# Designing a minibinder against a Kickxellaceae sulfur carrier

The binder covers a patch of exposed strands and neighboring loops, where aromatic and aliphatic side chains lie among polar groups. The target is a Kickxellaceae sulfur carrier required for molybdopterin biosynthesis, possibly just one domain of the protein.

Target sequence: MVSVKVLYFASARDAAKNLEYETVTLSEDTGPRMTSVVDAITRRHPGLAAVLQTAAFSHNQVYCSGDDLEDIQVKDGDEIGIIPPVSGG

Starting binder, 67 residues: RHHFRFRMSPRDAHLLYDVGAEEYRRTGDPEAVLRAMRRYAREEGIEPSPADIRFMRQIAFIVFARQ

Predicted complex (target, then binder):
């Protein structure tokens, strides 16, 4: 099992029941990827689906393009950031 | 007197993001965002690492500017 800490910034936090972060456990046969994390958090928090359409991601404080998520493996103890763009107030 | 030697905590990161987002809404200027984030960190006694500063720059210049 791989456990990661997912940090929810701004509107991602709102969509994730005001959690600043949570630990997500991934059961994985082939090494979970960033897409595995996205799928798991969307199941936990359906409201994230809209936020995730425009959010940036980070893996251990390194920016990740949404196009690269399926290629980035995650390891136990990794930090994943969900970082929405600035929205109007 | 204590020095602060630590990675930005999740809570520190959230507060800095919020400060930066407010500044970006006001100015549209990623350099102003960085100045606001760094000023807030100093006032709170947070000593960001070089990696933390790089992460703040990515937020300001890549995330906020890329809408």
């Amino acid at each position: 099992m791989v456990s990661v800490k997912v940090l929810y910034f701004a509107s991602a936090r709102d969509a994730a029941k005001n959690l600043e972060y949570e630990t997500v456990t991934l059961s994985e046969d082939t090494g979970p990827r960033m897409t595995s994390v996205v799928d798991a958090i969307t199941r936990r928090h359906p409201g994230l689906a809209a936020v995730l359409q425009t959010a940036a991601f980070s893996h251990n404080q390194v920016y990740c393009s949404g196009d690269d998520l399926e290629d980035i493996q995650v390891k136990d103890g990794d930090e994943i950031g969900i970082i929405p763009p600035v929205s109007g107030g | 007197r204590h020095h602060f030697r630590f990675r930005m905590s999740p809570r520190d990161a959230h507060l800095l993001y919020d400060v930066g987002a407010e500044e970006y809404r006001r100015t549209g200027d990623p350099e102003a965002v960085l100045r606001a984030m760094r000023r807030y960190a100093r006032e709170e006694g947070i000593e960001p690492s070089p990696a933390d500063i790089r992460f703040m720059r990515q937020i300001a210049f890549i995330v906020f500017a890329r809408q």

All structures and binding changes here are computed, and none is measured in the lab.

The binder's first helix lies against target L7, F9, E20 and Y21 and extends to V86. Its third helix meets target A56, S58, Q61, Y63 and I83. Mutations are always in the binder, and each design is built on and compared with the reference, the best design so far.

## H14N

Binder H14, in the first helix, rests against target F9 and E20 and hydrogen-bonds to the backbones of Y8 and E20. H14N is predicted to render the binder much stickier toward the target, and this design becomes the reference.

Asparagine keeps the packing and the Y8 bond, and exchanges the E20 bond for one to target R13. Its compact amide, both donor and acceptor, probably suits this polar spot better than a ring.

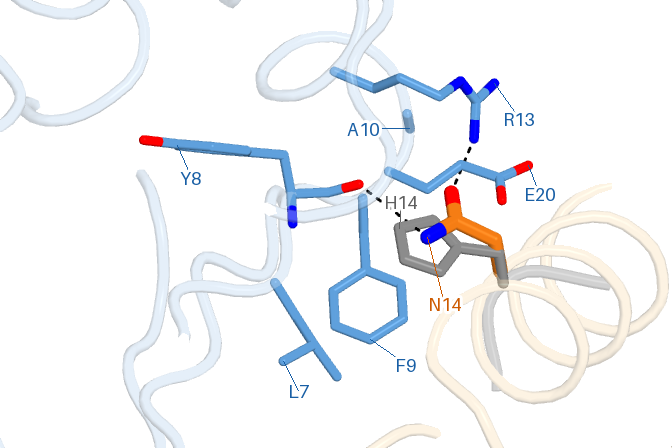
H14N near target Y8, F9, R13 and E20, with the old side chain gray, the new one orange and target residues blue. Only one of the repeated predictions is pictured each time, with dashes for its possible hydrogen bonds; some don't hold up in repeat predictions, and the text doesn't count them.

## N14Q, Q58E and I62G

Binder N14 bonds to target Y8 and R13. In the third helix, Q58 bonds to the backbone of target Y63, and I62 leans on that residue. Owing to these mutations, the modelled complex weakens greatly.

Q14 bonds to the target E20 backbone in place of R13, while E58 and G62 largely release Y63. The binder shifts, its N-terminal residues engaging target Y63, S65 and D67 as contacts with Y21, Q61 and E79 disappear. The new contacts apparently cannot compensate.

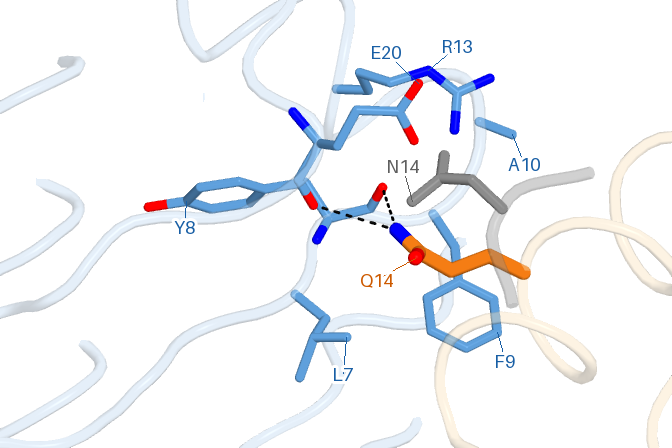
N14Q beside target Y8, F9, R13 and E20.

## F55A

Binder F55, in the third helix, nestles among target F9, S58, Q61 and I83. Provided F55A is present, the binder's hold is expected to loosen sharply.

Alanine only grazes Q61, and binder R7 loses its salt bridge to target E79. This lone mutation suggests that the ring fills a largely hydrophobic space that a methyl group cannot.

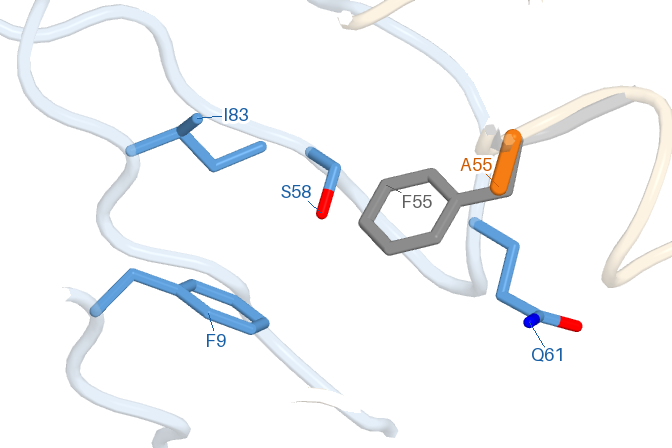
F55A among target F9, S58, Q61 and I83.

## A21D, A51H and V63P

Binder A21 and A51 brush target V86 and Q61, respectively, while binder V63 sits against target A56 and I83. These mutations render the binder far less sticky in the prediction.

No reliable binding arrangement emerges. Proline may disrupt the third helix, and aspartate brings charge near a nonpolar valine, but their effects cannot be separated.

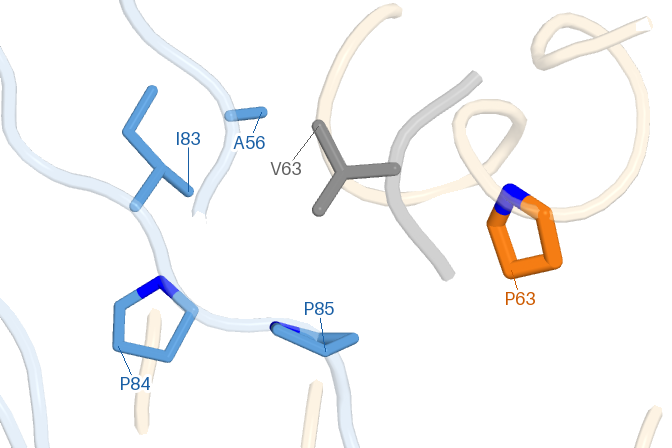
V63P, overlaid on the earlier design's pose, near target A56, I83, P84 and P85.

## P10D, A21M and F55I

Binder P10, early in the first helix, lies on target L7 and Y21. A21 skims target V86, and F55 fills the space by target F9 and I83. With all three mutated, the computed complex weakens severely.

The binder's placement becomes uncertain. Aspartate is a poor chemical match for the nonpolar patch, and isoleucine may not substitute for a broad ring.

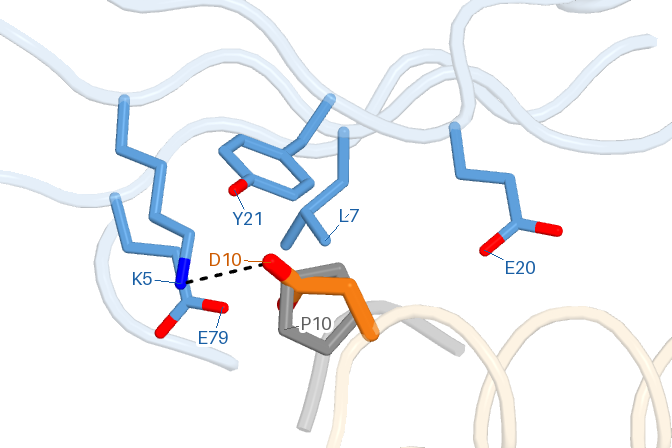
P10D near target L7, E20 and Y21.

## R7H, R11I and Q67Y

Binder R7, in a loop, and R11, in the first helix, form salt bridges with target E79 and E20, respectively. Terminal Q67 touches target P85. With these mutations present, the predicted hold loosens greatly.

No dependable pose remains. Removing both arginines may reduce attraction to the acidic residues, though the bulky tyrosine could also matter.

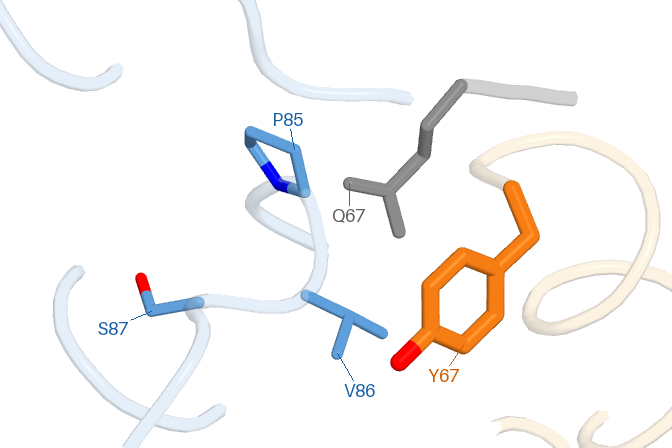
Q67Y beside target P85, V86 and S87.

## P10I, N14Q and Q58A

Binder P10 covers target L7 and Y21, N14 bonds to target Y8 and R13, and Q58 to the target Y63 backbone. Mutating them makes the modelled binder much less sticky.

I10 keeps the packing and adds target K5. Q14 again trades R13 for the E20 backbone, and A58 cannot bond through its side chain. The lost polar contacts plausibly outweigh the extra packing.

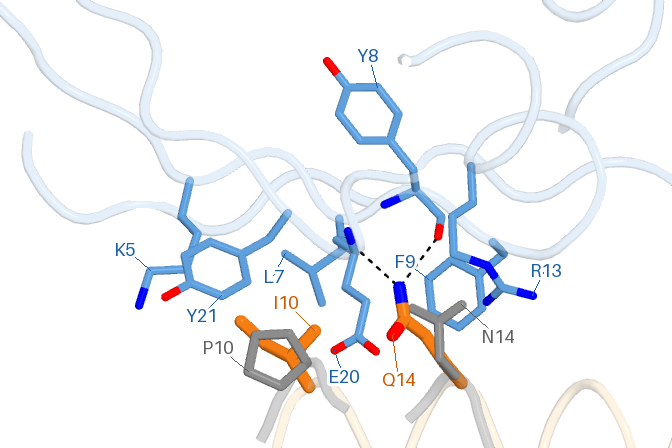
N14Q and P10I near target K5, L7, Y8, R13, E20 and Y21.

## R7P, A51S and I62L

Binder R7 pairs with target E79, A51 grazes target Q61, and I62 rests on target Y63. Owing to these mutations, the complex is predicted to strengthen, and all three enter the reference.

P7 gives up the salt bridge, which is evidently dispensable here. S51 hydrogen-bonds to Q61, and L62 stays on target Y63, now joined by binder V63. The new bond and packing may both help, but no mutation is tested alone.

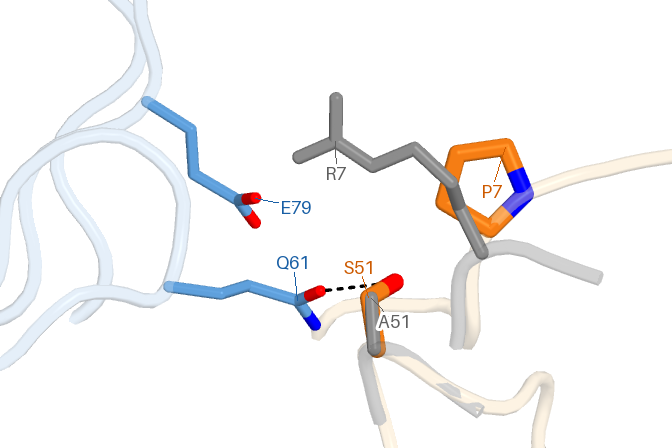
R7P and A51S with target E79 and Q61.

## L62V

Binder L62 lies against target Y63. Provided valine replaces it, the computed hold slackens a great deal.

V62 still touches the tyrosine, but binder Q58 no longer packs against it. Since isoleucine and leucine both appear in references, valine's shorter reach is a likely cause.

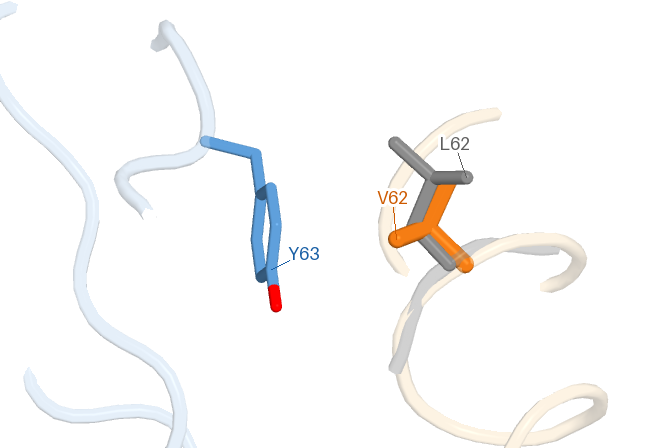
L62V beside target Y63.

## Y17D, R66A and Q67P

Binder Y17, in the first helix, contacts target F9, A10 and I83 and bonds to the P84 backbone. In the tail, R66 brushes target Y63 and Q67 bonds to the target V86 backbone. These mutations leave the binder far less sticky, as modelled.

Its position is no longer well defined. Exchanging an aromatic ring for a short acid in hydrophobic surroundings is a plausible cause, alongside the altered tail.

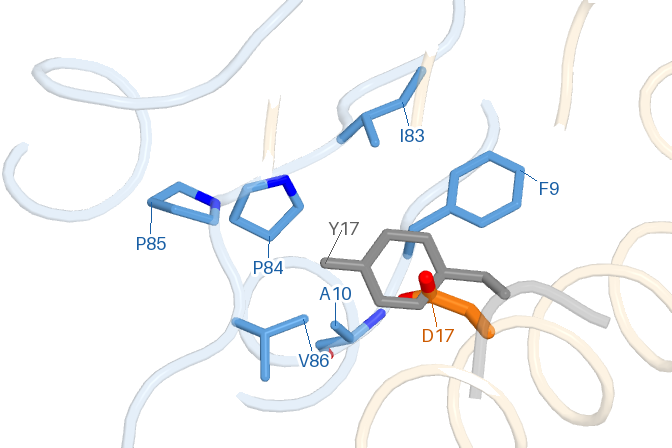
Y17D near target F9, A10, I83 and P84.

## P10L, Q58E and R66K

Binder P10 sits on target L7 and Y21. Q58 packs and bonds at target Y63, which R66 only skims. Owing to the three mutations, the predicted complex weakens markedly.

No trustworthy pose results. Glutamate lacks glutamine's side-chain donor, which may cost the backbone bond, and leucine lacks proline's rigidity.

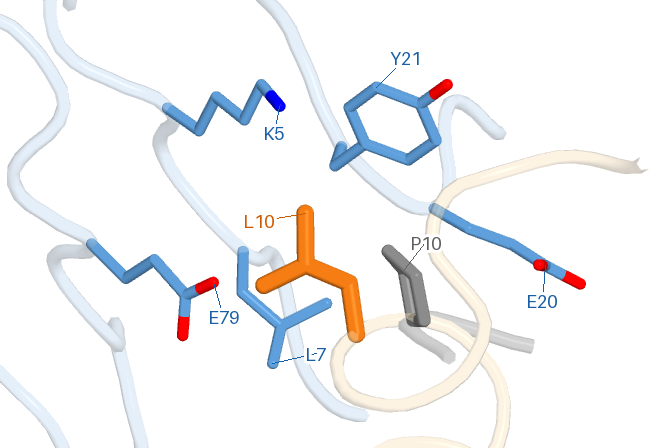
P10L near target L7 and Y21.

## N14E, D52T and F55T

Binder N14 bonds to target Y8 and R13, D52 bonds to target Q61, and F55 packs beside Q61. With these mutations in place, the hold is expected to loosen drastically.

The binder finds no settled position. Glutamate may be repelled by target E20, while threonine supplies little of phenylalanine's bulk.

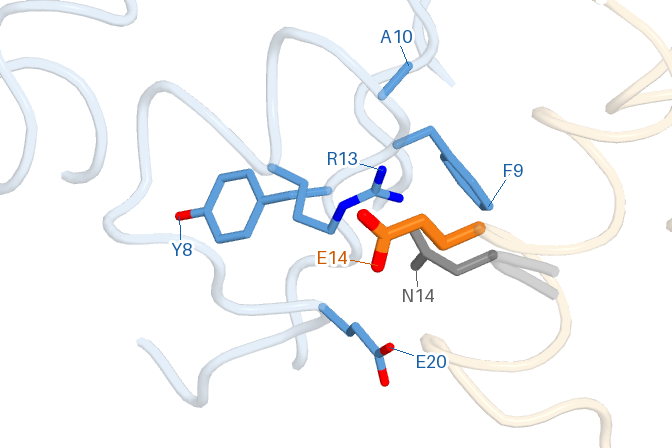
N14E, overlaid on the earlier design's pose, near target Y8, R13 and E20.

## R11K, A21I and F55Q

Binder R11 leans on target E20, A21 grazes target V86, and F55 lies against target F9 and I83. The mutations render the binder much less sticky by prediction.

The pose is unresolved. Lysine preserves the charge, so a polar amide in place of the ring seems the likelier problem, though isoleucine might crowd V86.

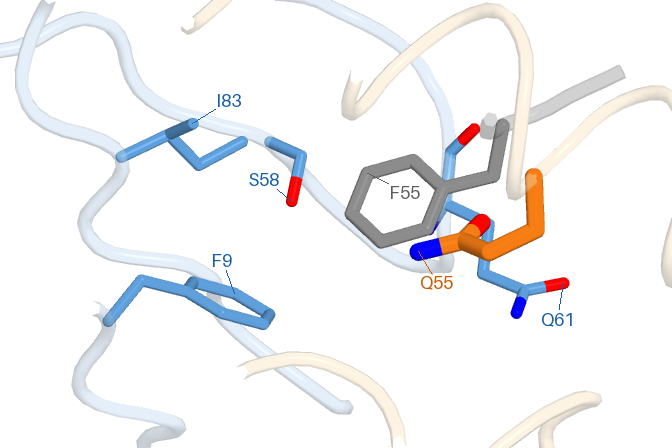
F55Q, overlaid on the earlier design's pose, among target F9, S58, Q61 and I83.

## Y24R, D52N and L62E

Binder Y24 covers target V86, D52 bonds to target Q61, and L62 rests on target Y63. Owing to these mutations, the modelled complex becomes far weaker.

No convincing arrangement is found. Charged side chains replace two packing residues, probably a poor fit for valine and an aromatic ring.

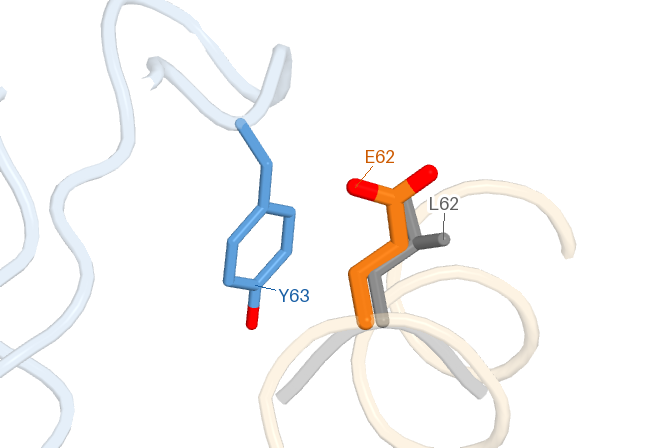
L62E beside target Y63.

## P10L, R25F and D52Q

Binder P10 touches target L7 and Y21, R25 lies along target V86, and D52 bonds to target Q61. Provided all three are mutated, the predicted hold loosens sharply.

Again the placement is unreliable. The new residues could in principle make similar contacts, so the cause is unclear.

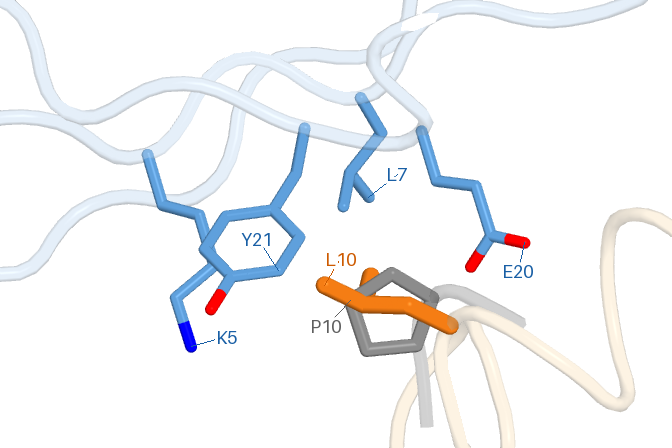
P10L with target K5, L7, E20 and Y21.

## P10T, S51N and F64I

Binder P10 meets target L7 and Y21, S51 bonds to target Q61, and F64, in the third helix, packs against target V86. These mutations make the computed binder far less sticky.

It has no assured pose. Every design replacing P10 has fared badly, hinting that its compact ring matters, but always with other mutations present.

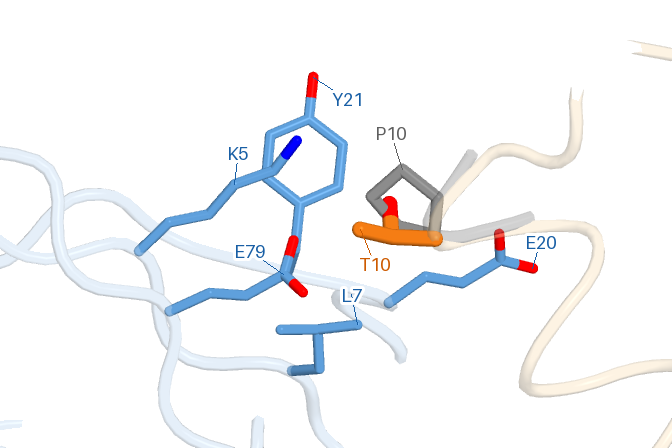
P10T near target L7 and Y21.

## F6P, L16I and Y40F

Binder F6 lies in a loop, L16 in the first helix and Y40 in the second, and none steadily touches the target. Owing to these mutations, the predicted complex strengthens, and they join the reference.

The new residues also stay off the target, so their contacts do not explain the gain. A stiffer loop or better internal packing might.

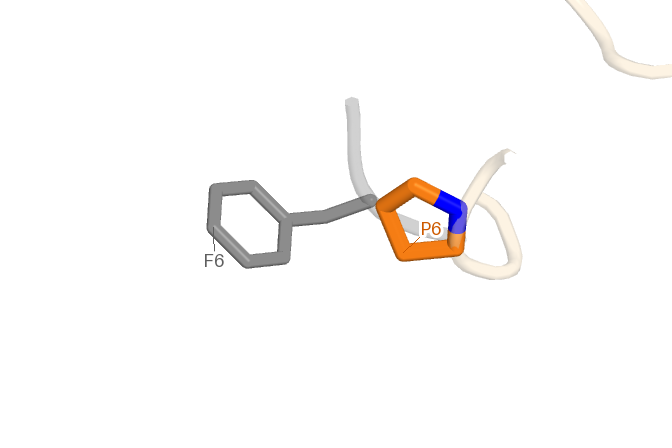
F6P, with no target residue close enough to draw.

## A21E, S51L and D52Y

Binder A21 skims target V86, while S51 and D52 hydrogen-bond to target Q61. With these mutations present, the hold is expected to loosen greatly.

E21 now packs against V86, and L51 and Y52 against Q61 without bonding to it. Covering a polar amide while removing its partners is probably costly.

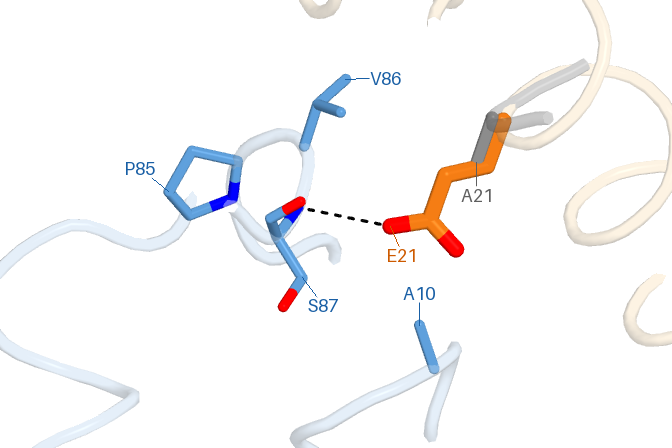
A21E near target A10, P85, V86 and S87.

## What this target wants from a binder

The best design carries F6P, R7P, H14N, L16I, Y40F, A51S and I62L. It is predicted to bind far better than the starting design, with a confidently modelled interface.

Final binder: RHHFRPPMSPRDANLIYDVGAEEYRRTGDPEAVLRAMRRFAREEGIEPSPSDIRFMRQIAFLVFARQ

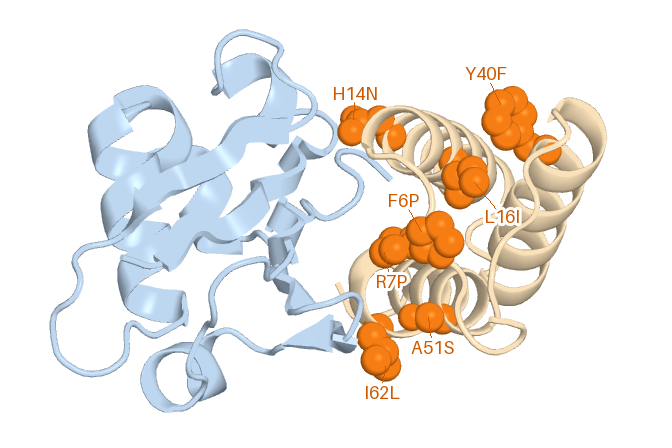
The final complex, with the target pale blue, the binder pale orange and side chains that differ from the start as orange spheres.

The predictions favor a hydrophobic center, with aromatic binder residues F55 and Y17 against target F9 and I83. Binder L62 supplies a sufficiently long aliphatic chain at target Y63, supported by V63. At the edges, binder P10 covers target L7 and Y21, while Y24, R25 and F64 surround target V86.

Polar sites favor well-placed hydrogen-bonding groups: binder N14 for the target Y8 backbone and R13, S51 and D52 for target Q61, and Q58 for the target Y63 backbone. The final model also pairs binder D18 with target R13.

Single mutations give the firmest evidence, at binder positions 14, 55 and 62. The predictions argue against shrinking F55 or L62 and, more tentatively, against lengthening N14, replacing P10, enlarging A21, putting charge on nonpolar patches or trading the bonds to target Q61 for bulk.